Q: The target is a nucleotidyltransferase from Bacillaceae, with this sequence: MKNNSVQQPNLASSDRNDILAYLKHIIKDELKENACNVYLFGSWARNEEKRTSDIDIAIDSKNILSEKCWVEISERIEESYLPYRVDIINLSNTSEAIKEKVMKEGILWKD

The starting nanobody, numbered sequentially along its chain, is: QVQLQESGGGSVQAGGSLRLSCVASGSPFRLFLMDWYRQAPGKQRELVAGIIRAGYTKYGDFVKGRFTISRDNAKNTVYLQMDSLKPEDTAVYYCAALLILEGSDAEPYWGHGTQVTVSS

Co-folded model of the target and the binder:
């Protein structure tokens, strides 16, 4: 077995789709009882991500999500196999620039 | 339809070894993630080990280097080599998989479990 102290191998483009499918699964599972839209945006949505790029996620909920819900999503992602930081924002409580970015390039993951 | 089948469970004395296998079969899929969980009587199910297609692995804290997970993608099979077994490792061991189906959706599946019993 390989030693995890060694740098992880570079992920191919097929691996990016697997990583995104896995992240999507985590988020949809945690939010399955919530009326909200979830978007992938940023470099990963544009297919321009680098090895160190964060995965950017926006959640647009009609009802306020509880603090427990936000914490549980974050914890599940932190304890996952994902080798990337995931930046999750509340779309209703963010800058106009970010709202415009999500509307322009966002890929819908959940509605 | 997709099926997960565990095998390799059984009884051993403390200090012994077992090798568990989990085979995924059925409709076309890619095996992205496979985890081993265990559940002892009266306890909650806990993660033992997992591996994703890219080769990243994870182990429960209690494993402490005694177990090794590996995969054979050609056979859609994941193995758990369990060495230096302790009575505390006695549990039903379940495989759980995340399969990527056509259309890029990921779906979770669970096996039926295999008993591991470690006697002192």
């Amino acid at each position: 077995m390989k030693n995890n102290s060694v740098q992880q191998p570079n992920l191919a483009s097929s691996d990016r789709n697997d990583i995104l499918a896995y992240l999507k699964h985590i988020i949809k599972d945690e939010l399955k009882e919530n009326a909200c839209n979830v978007y992938l945006f940023g470099s990963w949505a544009r297919n321009e991500e680098k090895r160190t790029s964060d995965i950017d996620i926006a959640i647009d909920s009609k009802n306020i999500l509880s603090e427990k819900c936000w914490v549980e999503i974050s914890e599940r992602i932190e304890e996952s196999y994902l080798p990337y930081r995931v930046d999750i924002i509340n779309l209703s409580n963010t800058s106009e620039a970010i709202k415009e970015k999500v509307m322009k390039e966002g890929i819908l993951w959940k509605d | 339809q997709v099926q997960l089948q565990e095998s390799g469970g059984g009884s051993v004395q403390a200090g012994g070894s077992l090798r568990l296998s989990c085979v995924a079969s059925g409709s076309p899929f890619r095996l992205f993630l496979m985890d081993w969980y265990r559940q002892a009587p009266g306890k909650q199910r806990e993660l033992v080990a997992g591996i994703i297609r890219a080769g990243y692995t994870k182990y429960g804290d209690f494993v402490k280097g005694r177990f090794t997970i590996s995969r054979d993608n050609a056979k859609n099979t994941v193995y758990l080599q369990m060495d230096s077994l302790k009575p505390e490792d006695t549990a039903v061991y379940y495989c759980a998989a995340l399969l990527i189906l056509e259309g890029s959706d990921a779906e979770p599946y669970w096996g039926h479990g295999t008993q591991v019993t470690v006697s002192s």

A: All structures and binding effects here are computed predictions, not experimental measurements.

Q: What does the swap I52T do in the nanobody's CDR2?

A: It is predicted to weaken binding greatly. I52 rests against target Y81, and with threonine no reliable binding mode emerges. The smaller, more polar side chain probably covers that ring less well.

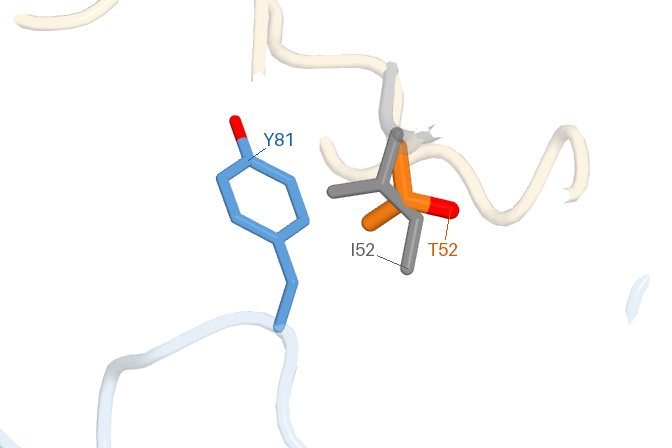
I52T near target Y81, with the old side chain gray, the new one orange and target residues blue. Here and below, any dashes link polar atoms that lie close in one sampled model; the text follows the consensus of the predictions, so the two can differ.

Q: And G50L, also in CDR2?

A: This candidate ranks far lower. G50 only grazes target Y81, and the leucine version cannot be placed with confidence. There may be no room for a bulky side chain.

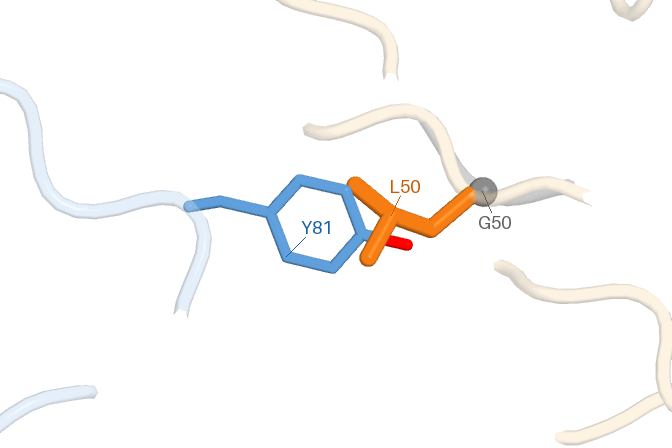
G50L beside target Y81.

Q: What about L33N in CDR1?

A: That is predicted to be strongly deleterious. L33 lies against target Y22 and Y81, while asparagine leaves the pose uncertain. A polar amide is probably a poor substitute for leucine against these aromatic rings.

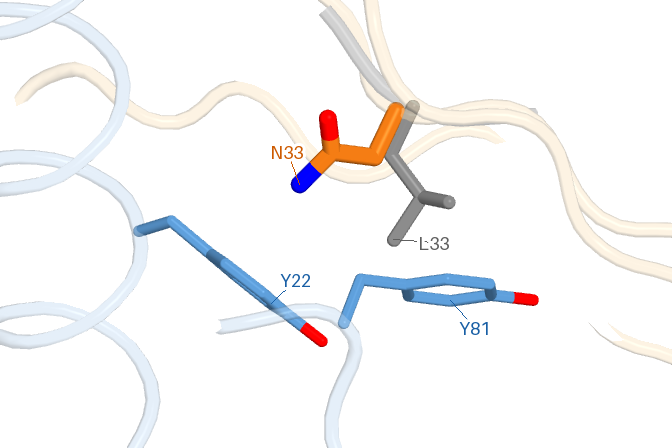
L33N with target Y22 and Y81.

Q: How does K58M + L98N fare?

A: The pair is expected to reduce affinity sharply. In CDR2, K58 hydrogen-bonds to the backbone of target E79 and leans on Y81; in CDR3, L98 contacts target Y22 and H25. Methionine cannot donate that bond and asparagine is less hydrophobic, so either could explain why no dependable complex is modelled.

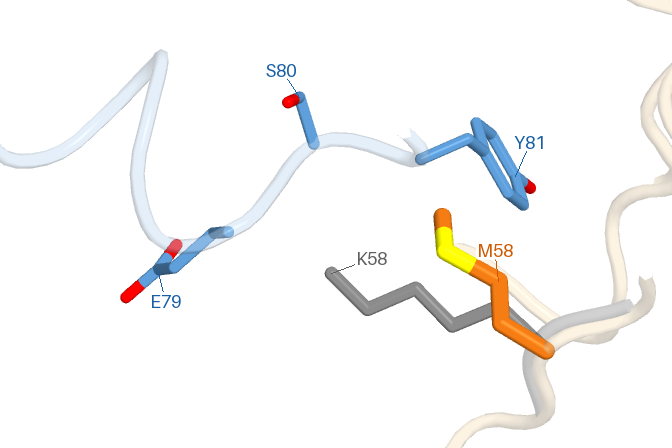
K58M with target E79, S80 and Y81.

Q: What about L98V alone?

A: It is expected to hurt badly, and the pose is again unresolved. Valine is hydrophobic but shorter, so leucine's reach toward target Y22 and H25 may matter in this parent sequence.

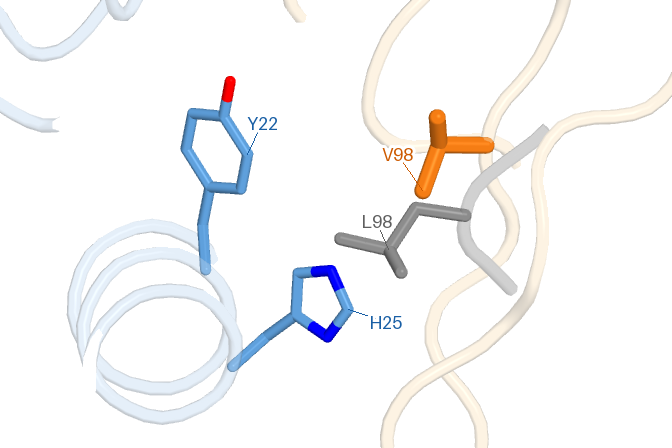
L98V with target Y22 and H25.

Q: And F32L in CDR1?

A: A large drop in affinity is predicted. F32 sits against target D18 and Y22, whereas leucine yields no convincing placement. The broad, flat ring probably suits this helical surface better.

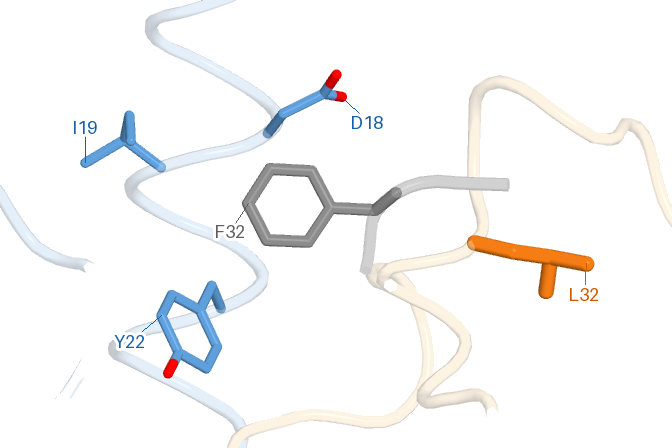
F32L with target D18, I19 and Y22.

Q: What does R53H do in CDR2?

A: It ranks much lower, with no trustworthy pose. R53 only brushes target D18, so the contacts explain little, though its positive charge may help near that acid.

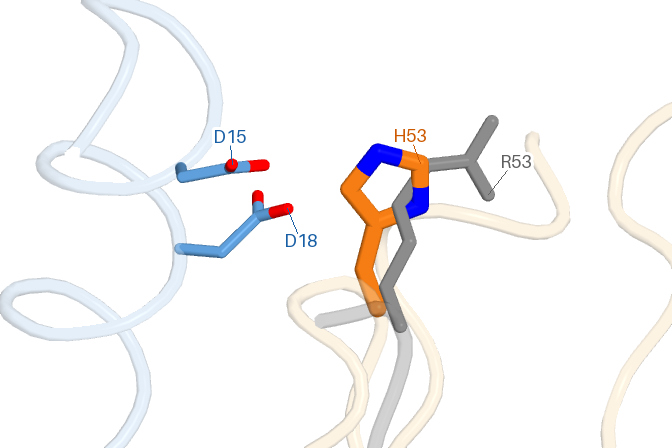
R53H with target D15 and D18.

Q: How about S104G in CDR3?

A: This swap is expected to enhance affinity, and the candidate becomes the parent sequence. Serine and glycine both merely skim target A21, and nanobody D35 stops packing against target Y81. The contacts do not explain the gain; glycine may let the loop bend more comfortably.

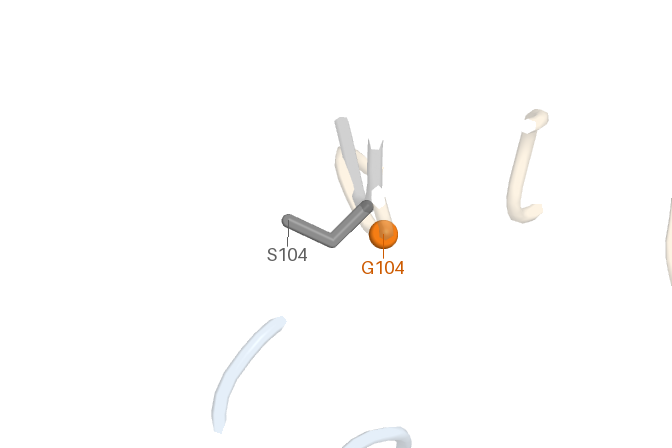
S104G, with no target residue close enough to be drawn.

Q: What does Y56I do in CDR2?

A: It is predicted to be beneficial and is carried forward. In the parent sequence Y56 has only marginal contact with target Y81, while isoleucine settles against target P83. Nanobody D35 also regains its packing with Y81. A compact aliphatic group seems to suit the nonpolar proline ring.

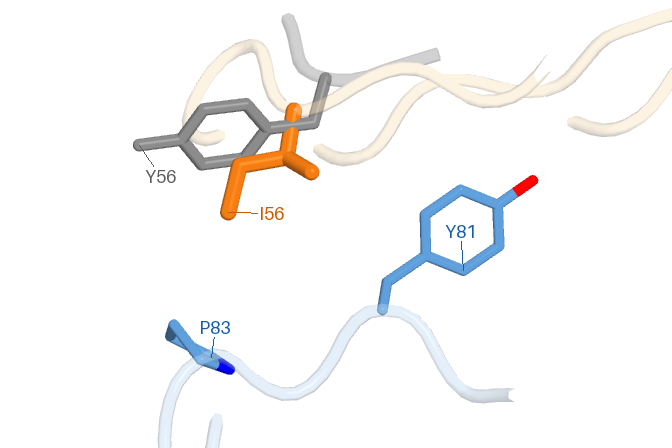
Y56I with target Y81 and P83.

Q: And I100V + G103S in CDR3?

A: Together they are predicted to strengthen binding, giving a new parent sequence. I100 touches target D18 and A21; valine keeps only A21. G103 has no stable contact, but the backbone of S103 hydrogen-bonds to target K28. Nanobody E102 and G104 add backbone hydrogen bonds to target K24 and H25, respectively, and nanobody A106 meets H25.

In exchange, nanobody L33 leaves target Y22, D35 loses its packing with target Y81, and K58 drops a bond to the backbone of target S80. Better seating of CDR3 probably outweighs these losses, though neither swap can be credited alone.

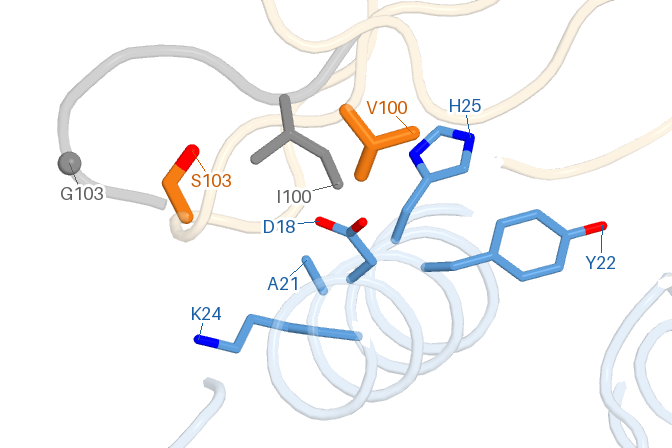
I100V + G103S with target D18, A21, Y22, K24 and H25.

Q: What does I52T do in this parent sequence?

A: It is expected to reduce affinity greatly. Threonine still touches target Y81, but the nanobody shifts. Its I56 leaves target P83, and E102 and S103 lose their backbone bonds. New contacts, from nanobody L98 to target Y22 and H25 and from nanobody D105 to target K24, apparently do not compensate.

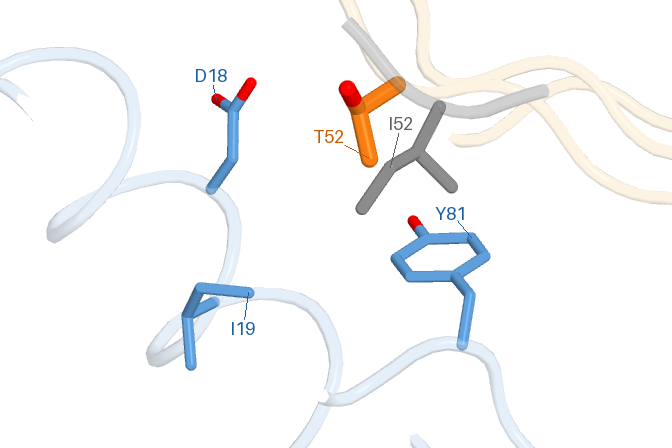
I52T with target D18, I19 and Y81.

Q: What about L101Y in CDR3?

A: It is predicted to be neutral, so the parent sequence stays. Leucine and tyrosine both sit at the fringe of target A21, where the ring adds no firm contact.

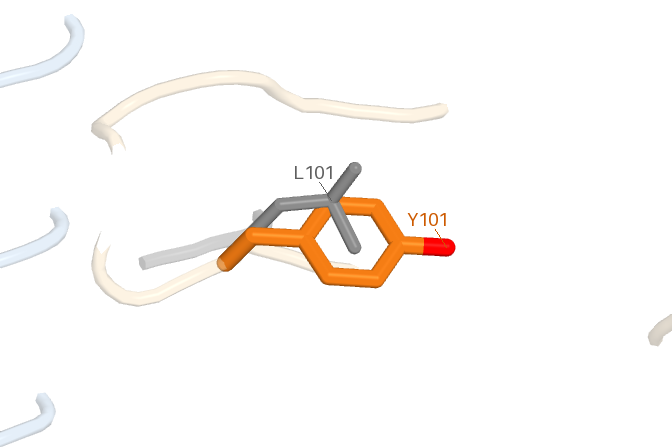
L101Y, with no target residue near enough to show.

Q: How does I52T + A54N fare in CDR2?

A: Far weaker binding is predicted. T52 stays against target Y81, and N54 hydrogen-bonds to target D15, where alanine simply packs. But the pose moves: nanobody R30 loses its salt bridge to target D18, and F32 leaves target D18 and Y22. Contacts gained by nanobody L33, K58 and L98 do not seem to replace them.

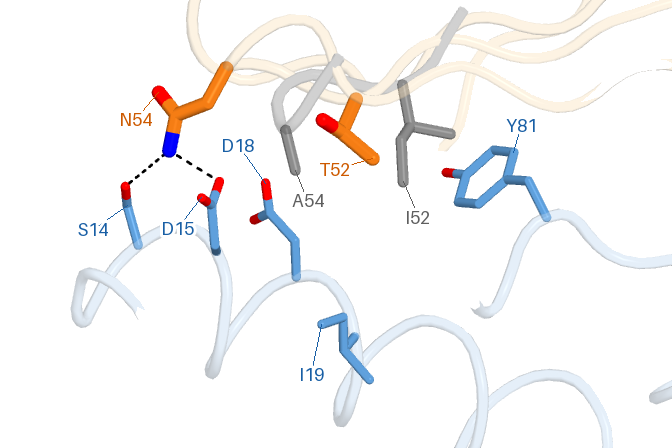
I52T + A54N with target S14, D15, D18, I19 and Y81.

Q: And A54N by itself?

A: It also ranks far lower. Asparagine hydrogen-bonds to target S14 and D15, yet the nanobody moves and loses the same R30 and F32 contacts, even as its L33 and D35 engage target Y22. Accommodating the larger side chain probably displaces CDR1, so added hydrogen bonds can carry a cost.

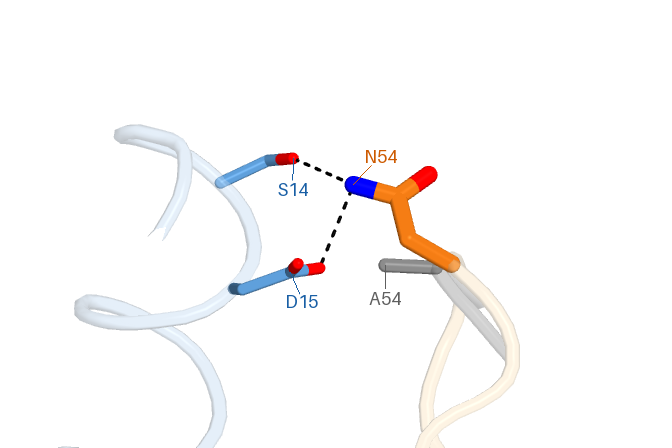
A54N with target S14 and D15.

Q: What does S103D do in CDR3?

A: It is expected to hurt. Aspartate might seem suited to target K28, but it holds no lasting contact. The pose changes, the backbone bonds from nanobody residues 102 to 104 disappear, and A106 leaves target H25. Nanobody L98 and D105 gain contacts instead. Serine may support a loop shape that aspartate disfavors.

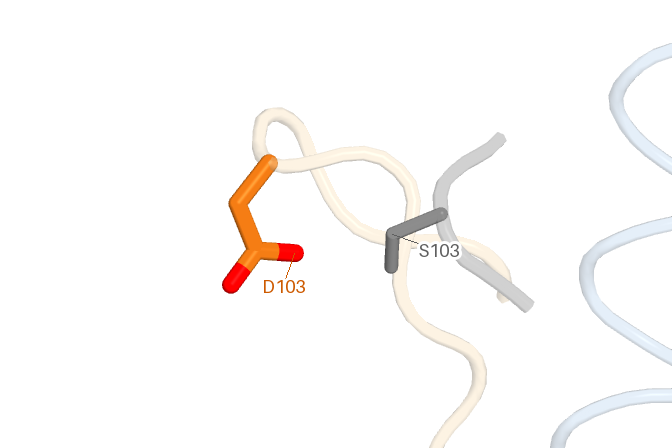
S103D, with no target residue within drawing range.

Q: How about I52T + R53S?

A: This candidate is predicted to be highly deleterious and has no reliable pose. I52 contacts target Y81, and R53 now forms a salt bridge with target D18, which serine cannot make. Since I52T alone already ranks far lower, the share due to R53S is unknown.

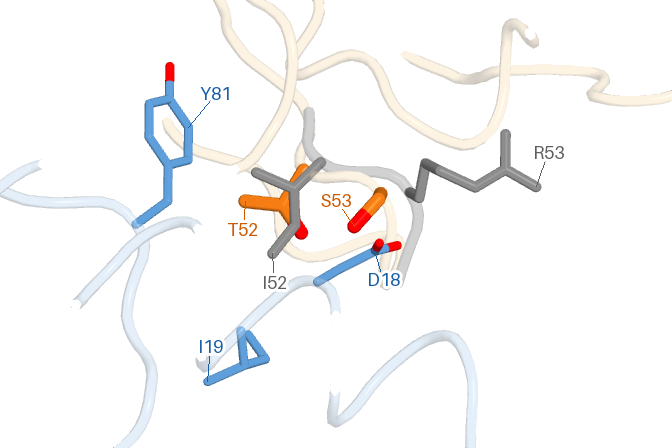
I52T + R53S with target D18, I19 and Y81.

Q: And D105R in CDR3?

A: The swap is predicted to weaken binding severely. D105 just reaches target K28, while arginine finds no steady partner. The nanobody repositions, gaining contacts through L98 and A106 but losing the backbone bonds of residues 102 to 104. Repulsion from target K24 and K28 is a plausible cause.

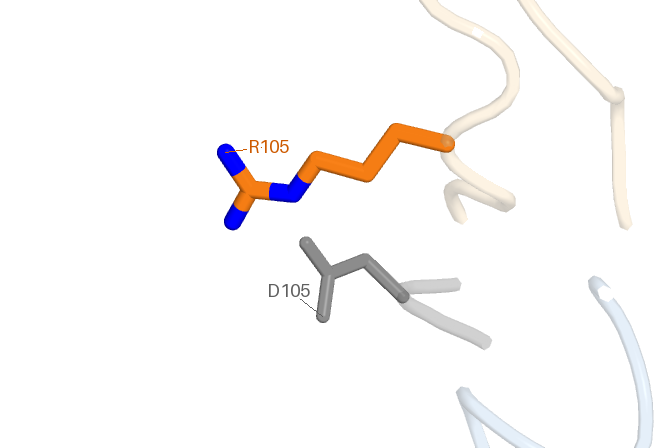
D105R, with no target residue close enough to appear.

Q: What about K58W in CDR2?

A: It ranks much lower. Tryptophan packs against and hydrogen-bonds to target Y81, but gives up lysine's bond to the backbone of target E79. The pose shifts, nanobody I56 leaves target P83, and E102 and S103 lose their bonds, while L98 and D105 gain contacts. The bulky ring probably forces a poorer fit.

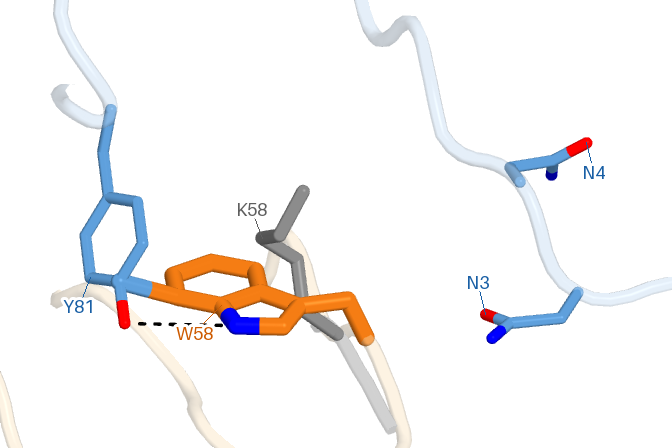
K58W with target N3, N4 and Y81.

Q: Which sequence ranks highest overall?

A: The one carrying Y56I + I100V + G103S + S104G. It ranks far above the start and has a confidently modelled interface: QVQLQESGGGSVQAGGSLRLSCVASGSPFRLFLMDWYRQAPGKQRELVAGIIRAGITKYGDFVKGRFTISRDNAKNTVYLQMDSLKPEDTAVYYCAALLVLESGDAEPYWGHGTQVTVSS

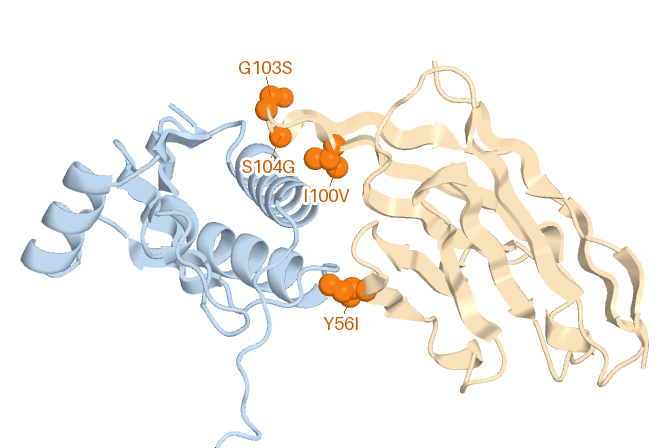
The whole final complex, with the target pale blue, the nanobody pale orange and side chains that differ from the start as orange spheres.

Q: What does this target want from a binder?

A: Around target loop residues Y81 and P83, the predictions favor aliphatic side chains at nanobody L33, I52 and I56, with D35 hydrogen-bonding to Y81 and slender K58 reaching the backbone of target E79. On the helical surface, they favor positive R30 and R53 for target D18, aromatic F32 against target D18 and Y22, and small A54 beside target D15.

In CDR3, they favor V100 against target A21, backbone hydrogen bonds from E102, S103 and G104 to target K24, K28 and H25, respectively, and A106 against H25. Nanobody position 101 tolerates leucine or tyrosine.

The predictions argue against polar swaps at nanobody positions 33 and 52, added bulk at 50, 54 and 58, aspartate at 103 and arginine at 105. Shortening L98 is also disfavored, at least in the starting sequence. A new contact is not expected to help when it comes at the expense of the established CDR1 or CDR3 contacts.